User: The target is the molybdopterin synthase sulfur carrier subunit from a Phycisphaerae bacterium.

Target sequence: MAGDNITCTVLLFAKAAEVFGKRETQLTLPVQSTGNDLFGLLSEQVPEFAQLKCTCAIAVNKTLCSFETPIEDKAVVAILPPVSGG

Starting nanobody, numbered sequentially along the chain: QVQLVESGGGLVQAGGSLRLSCAASGFLSSRSYTHWYRQAPGKEREWVAAIKRNSDEGHYADSVKGRFTISRDNAKNTVYLQMNSLKPEDTAVYYCNVDEVYEDGSYDEYWGQGTQVTVSA

Expert: All structures and binding effects discussed here are computed, not measured.

User: What does the first step, Y33F with G105L, do?

Expert: It is predicted to diminish binding sharply. The binder's Tyr33, in CDR1, lies against target Ala14 and Lys15 and hydrogen-bonds to Glu18, while Gly105 in CDR3 grazes target Ala59, Leu64 and Leu80. Phenylalanine lacks the bonding hydroxyl, and leucine may crowd the space around glycine. The variant has no reliable placement, and either edit could be responsible.

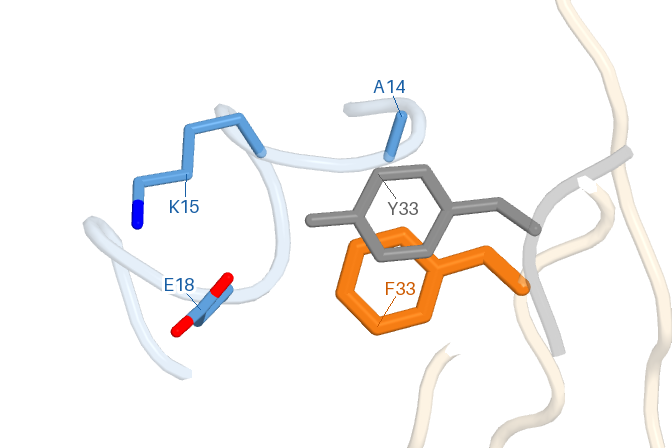
Y33F beside target Ala14, Lys15 and Glu18, with the old side chain gray, the new one orange and target residues blue. Dashes in these pictures mark polar contacts in a single prediction; the text follows the consensus of the predictions, so the two can differ.

User: How about Y33I, N54D, V101F and D104N?

Expert: That combination ranks far worse, with no dependable binding geometry. Isoleucine cannot reproduce Tyr33's bond to target Glu18, and V101F enlarges a CDR3 side chain resting on target Phe13, Leu80 and Val83. The binder's Asn54 has no lasting contact, and Asp104 only brushes target Leu64. Their effects cannot be separated.

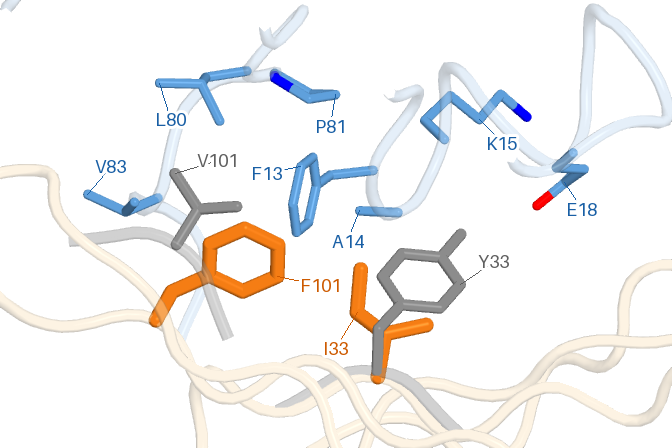
V101F and Y33I, laid onto the earlier design's pose, near target Phe13, Ala14, Glu18, Leu80 and Val83.

User: And S32T, Y33I, V101T and G105L?

Expert: Predicted binding is greatly reduced, and the placement is uncertain. The binder's Ser32 has no regular partner, but the other edits remove Tyr33's hydroxyl, put polar threonine against the target's hydrophobic patch and add bulk at Gly105. Any of these might contribute.

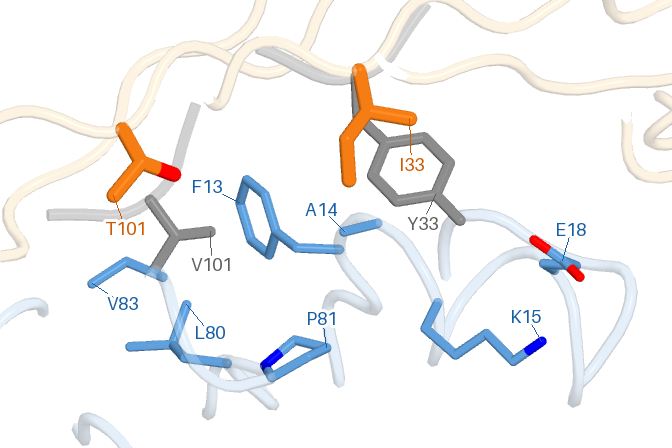
Y33I and V101T, laid onto the earlier design's pose, near target Phe13, Ala14, Glu18, Leu80 and Val83.

User: What happens with R31M, N54L, Y102L and E103W?

Expert: The variant scores far below the starting design. The binder's Arg31 and Glu103 lean on target Val83, Tyr102 skims it, and Asn54 is free. More hydrophobic side chains might seem suited to a valine, but no convincing complex emerges, and the contacts do not explain why.

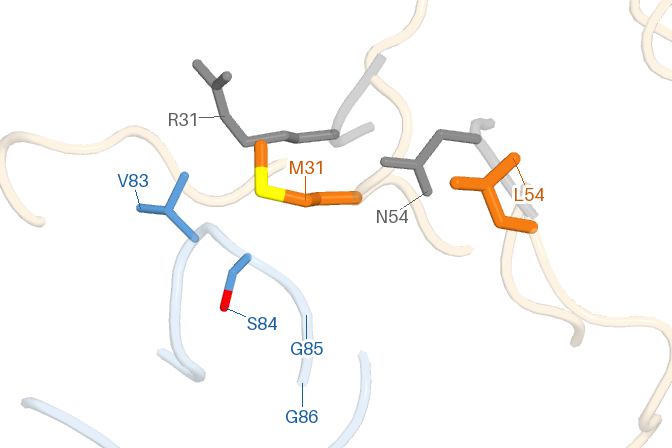
R31M and N54L near target Val83, Ser84, Gly85 and Gly86.

User: Next, D99V with Y107M?

Expert: This pair ranks much worse. In CDR3, Asp99 touches target Phe13 and hydrogen-bonds to the Ala14 backbone, while Tyr107 spreads across Phe13, Lys62, Ala78 and Leu80. Valine cannot make that bond and methionine lacks the broad ring, so either could explain why the binder no longer settles into a clear position.

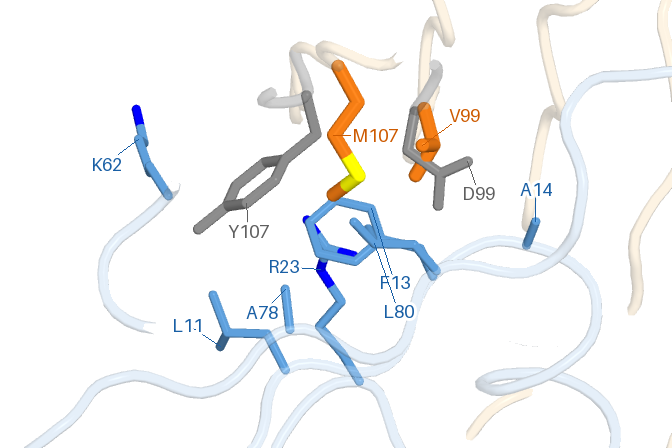
Y107M and D99V, laid onto the earlier design's pose, near target Phe13, Ala14, Lys62, Ala78 and Leu80.

User: What about S106T alone?

Expert: Predicted binding is essentially unchanged. Neither serine nor threonine at this CDR3 position keeps a contact with the target, so the added methyl group seems to have little to act on. The starting sequence remains the working design.

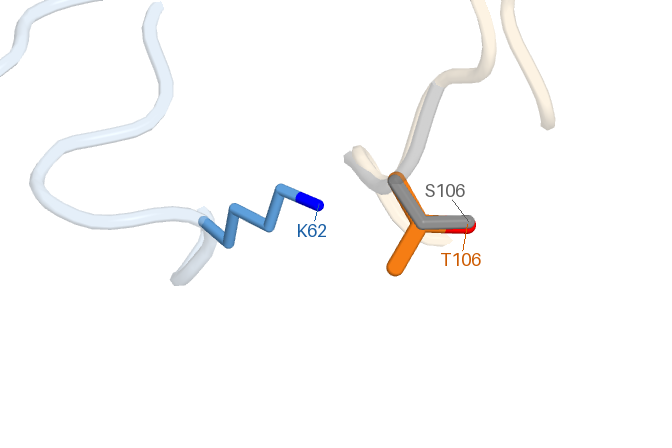
S106T beside target Lys62.

User: And H59Y with D108L?

Expert: Together they are predicted to diminish binding. His59 in CDR2 lies against Glu18 on the target's helix and hydrogen-bonds to it, whereas Asp108 in CDR3 just brushes target Phe13. The longer tyrosine may fit Glu18 poorly, but the variant's placement is unreliable and the leucine could matter too.

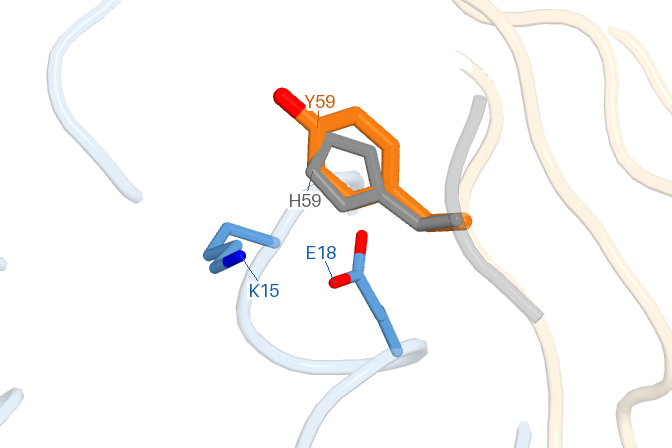
H59Y beside target Lys15 and Glu18.

User: What comes of V101I with D104S?

Expert: They are predicted to boost binding greatly, and both enter the working design. Ile101 keeps valine's contacts with target Phe13, Leu80 and Val83, offering a little more hydrophobic surface. Where Asp104 only grazed target Leu64, Ser104 forms a backbone-to-backbone hydrogen bond with it. The binder's Ser106 and Tyr107 also gain backbone hydrogen bonds with target Lys62, although Tyr33 loses touch with Lys15 and Glu103 with Val83. CDR3 appears to sit more snugly along this target loop, but neither edit can be credited alone.

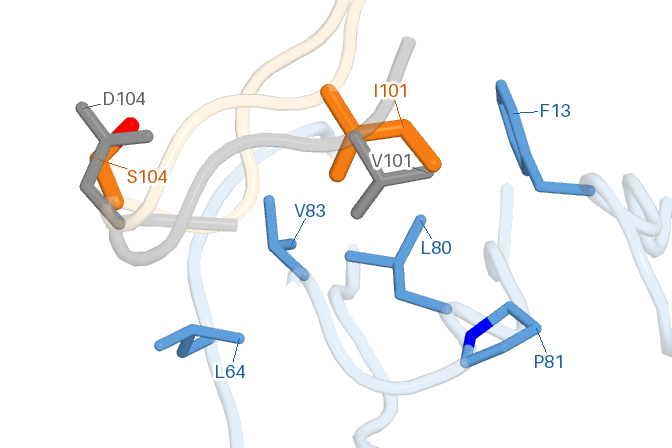
V101I and D104S with target Phe13, Leu64, Leu80, Pro81 and Val83.

User: How do H35S, R53S, N54S and S55G fare?

Expert: The variant scores above the working design, so all four are carried forward. Ser35 gives up histidine's contact with target Ala14. In CDR2, positions 53 and 55 remain unengaged, but Ser54, unlike the asparagine, meets Gly85 in the target's tail and hydrogen-bonds to its backbone.

Elsewhere, the binder's Tyr33 reaches target Val83, and Tyr37 and Asn97 hydrogen-bond to Arg23. Framework Glu44 loses its salt bridge to target Lys22, and Trp47 its backbone bond and contact with Gly21. Smaller side chains may let the binder shift, though the individual contributions are unknown.

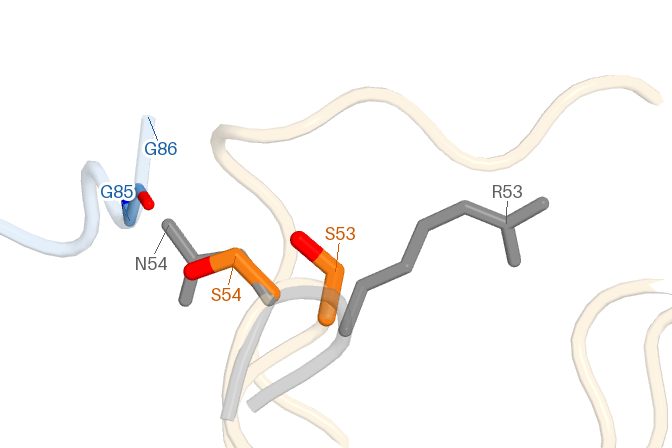
N54S and R53S near target Gly85 and Gly86, with the old binder laid onto the new pose.

User: What does E109P do?

Expert: Predicted binding is reduced. Glu109 in CDR3 touches target Phe13 and forms a salt bridge with Arg23, and proline keeps only the Phe13 contact. The binder's Glu44 and Trp47 recover their links to target Lys22 and Gly21, but Tyr37 and Ser54 lose their hydrogen bonds and Tyr33 leaves Val83. Losing the charge pair is the likeliest cost, perhaps alongside proline's rigidity.

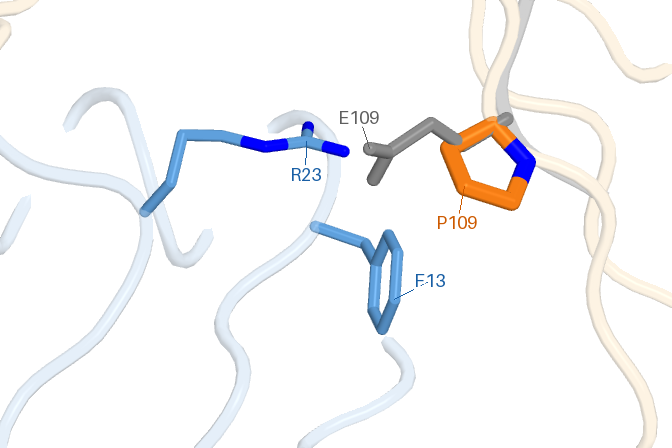
E109P beside target Phe13 and Arg23.

User: And D99L, S104F, G105E and S106Y?

Expert: These rank far worse and yield no trustworthy complex. The binder's Asp99 now pairs with target Arg23 as well as bonding to Ala14, and leucine can do neither. The other edits put larger side chains where CDR3 runs close along target Lys62 to Leu64, possibly disturbing the backbone bonds there.

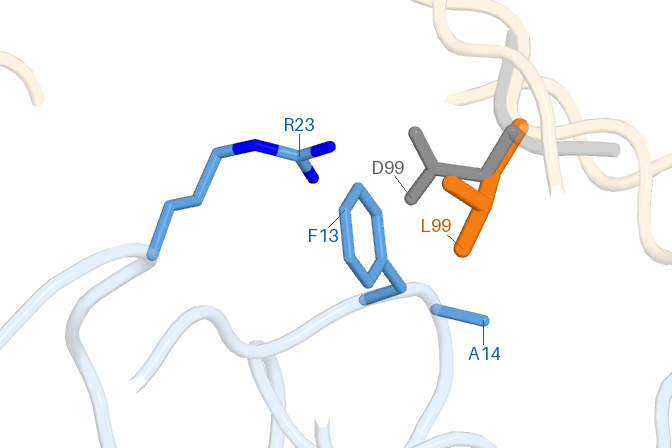
D99L, laid onto the earlier design's pose, beside target Phe13, Ala14 and Arg23.

User: What about G105S by itself?

Expert: It scores below the working design. The binder's Gly105 lightly touches target Ala59, Lys62, Thr63, Leu64 and Leu80, while serine presses on Leu64. Tyr37 loses its bond to target Arg23 and Ser54 lets go of Gly85, though Arg31, Glu44 and Trp47 regain contacts. Even a small side chain may nudge the binder aside, or the loop may need glycine's flexibility.

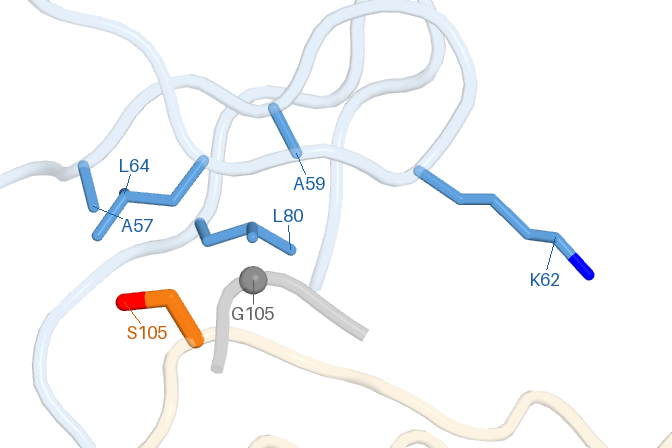
G105S among target Ala57, Ala59, Lys62, Leu64 and Leu80.

User: And G105I?

Expert: Isoleucine is predicted to diminish binding severely. It makes firmer contact than glycine with target Thr63 and Leu64, but the backbone bonds from the binder's Ser106 and Tyr107 to Lys62 disappear, as does Ser54's contact with Gly85. The branched side chain probably props the loop away from the target. That would fit serine's smaller penalty and may bear on the earlier leucine and glutamate variants.

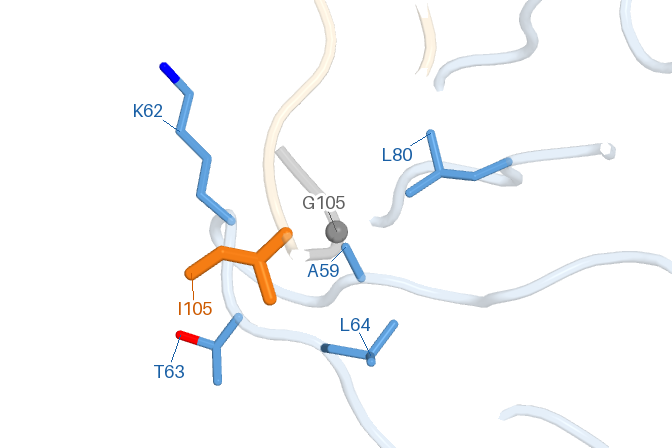
G105I among target Ala59, Lys62, Thr63, Leu64 and Leu80.

User: What happens with I101Y?

Expert: Predicted binding is improved, and Tyr101 joins the working design. The binder's Ile101 by now rests on target Leu80, Pro81 and Val83. Tyrosine keeps those contacts, extends to Phe13 and Ala14, and hydrogen-bonds to the Pro81 backbone. Glu44 and Trp47 re-engage target Lys22 and Gly21, while Tyr37 and Asn97 lose their bonds to Arg23 and Tyr33 leaves Val83.

A ring with a polar tip seems to suit this hydrophobic patch bordered by exposed backbone. Since a ring fits here, the earlier variant containing V101F may have suffered from its other edits or the missing hydroxyl.

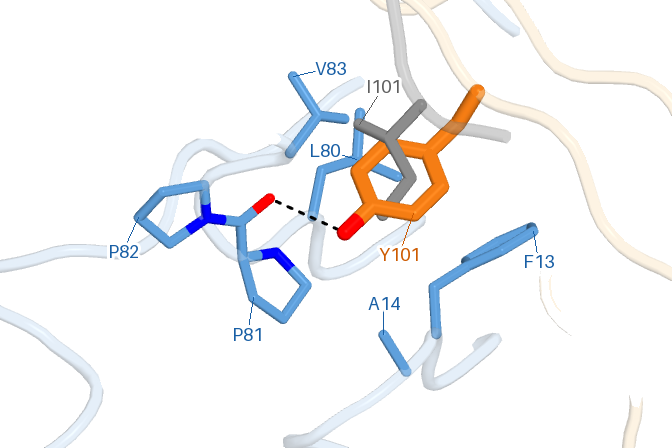
I101Y with target Phe13, Ala14, Leu80, Pro81, Pro82 and Val83.

User: How about H59S, S104E, S106A and Y107L?

Expert: The set ranks much worse, leaving the binder's position unresolved. Serine may be too short to keep His59's contact with target Glu18, and leucine offers less surface than Tyr107, which covers target Leu11, Phe13, Lys62 and Ala78. The binder's Ser104 and Ser106 bond through their backbones, so replacing them need not break those bonds, but could reshape the loop. No single cause can be isolated.

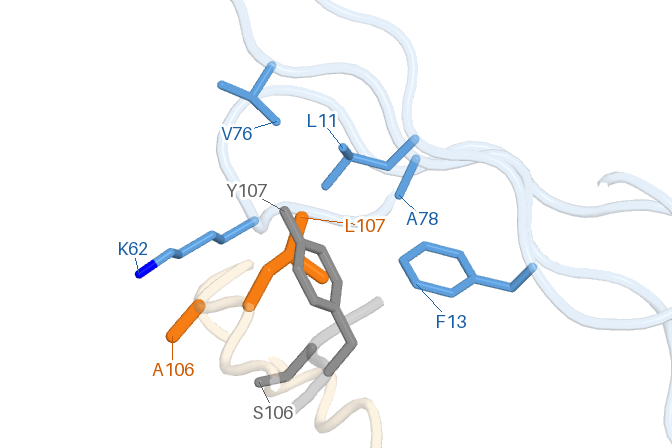
Y107L and S106A near target Leu11, Phe13, Lys62, Val76 and Ala78.

User: And D99K?

Expert: Predicted binding is drastically reduced, with no credible docking arrangement. The binder's Asp99 sits against target Phe13 and forms a salt bridge with Arg23. Lysine removes that pairing and probably repels the arginine. The earlier variants with valine or leucine here also fit a need for the acid, though they carried other edits.

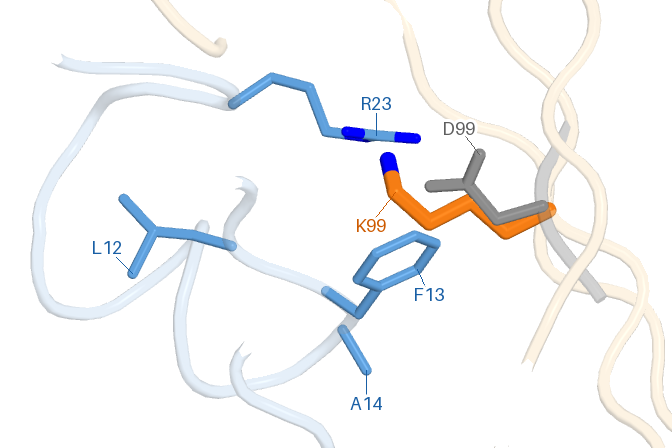
D99K, laid onto the earlier design's pose, near target Leu12, Phe13, Ala14 and Arg23.

User: Which design is best overall?

Expert: The working design after I101Y, which ranks far better than the start and has a confidently predicted interface. It carries H35S, R53S, N54S, S55G, V101Y and D104S.

Final sequence: QVQLVESGGGLVQAGGSLRLSCAASGFLSSRSYTSWYRQAPGKEREWVAAIKSSGDEGHYADSVKGRFTISRDNAKNTVYLQMNSLKPEDTAVYYCNVDEYYESGSYDEYWGQGTQVTVSA

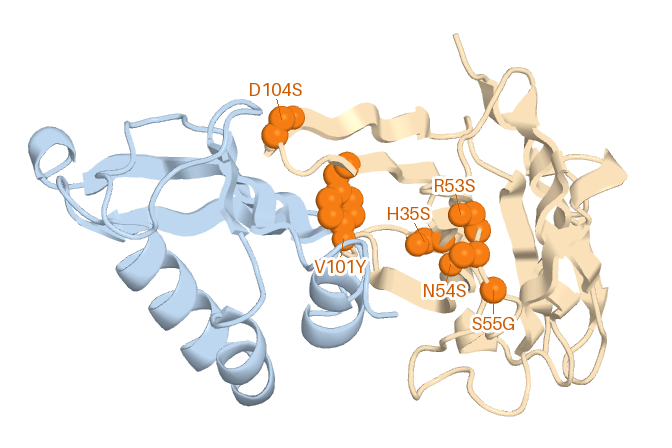
The final complex, with the target pale blue, the binder pale orange and side chains that differ from the start as orange spheres.

User: What does this target want from a binder?

Expert: The predictions favor aromatic cover for the hydrophobic surface around target Phe13 and Leu80. The binder's Tyr101 supplies it, with a hydrogen bond to the Pro81 backbone, and Tyr107 extends it toward Leu11 and Ala78. They also favor acids at binder positions 99 and 109 facing target Arg23, which framework Tyr37 and Trp111 flank. Glycine is preferred at 105, between serines whose backbones bond to target Leu64 and Lys62.

At target Glu18, the best design keeps Tyr33 as a hydrogen-bond donor, with His59 and Trp47 alongside, although no step tests these individually. Framework Glu44 pairs with target Lys22, but that link comes and goes without tracking the ranking.

The clearest things to avoid are a positive charge at binder position 99, proline in place of Glu109, and a side chain at 105, especially a bulky one that may cost the loop its backbone hydrogen bonds.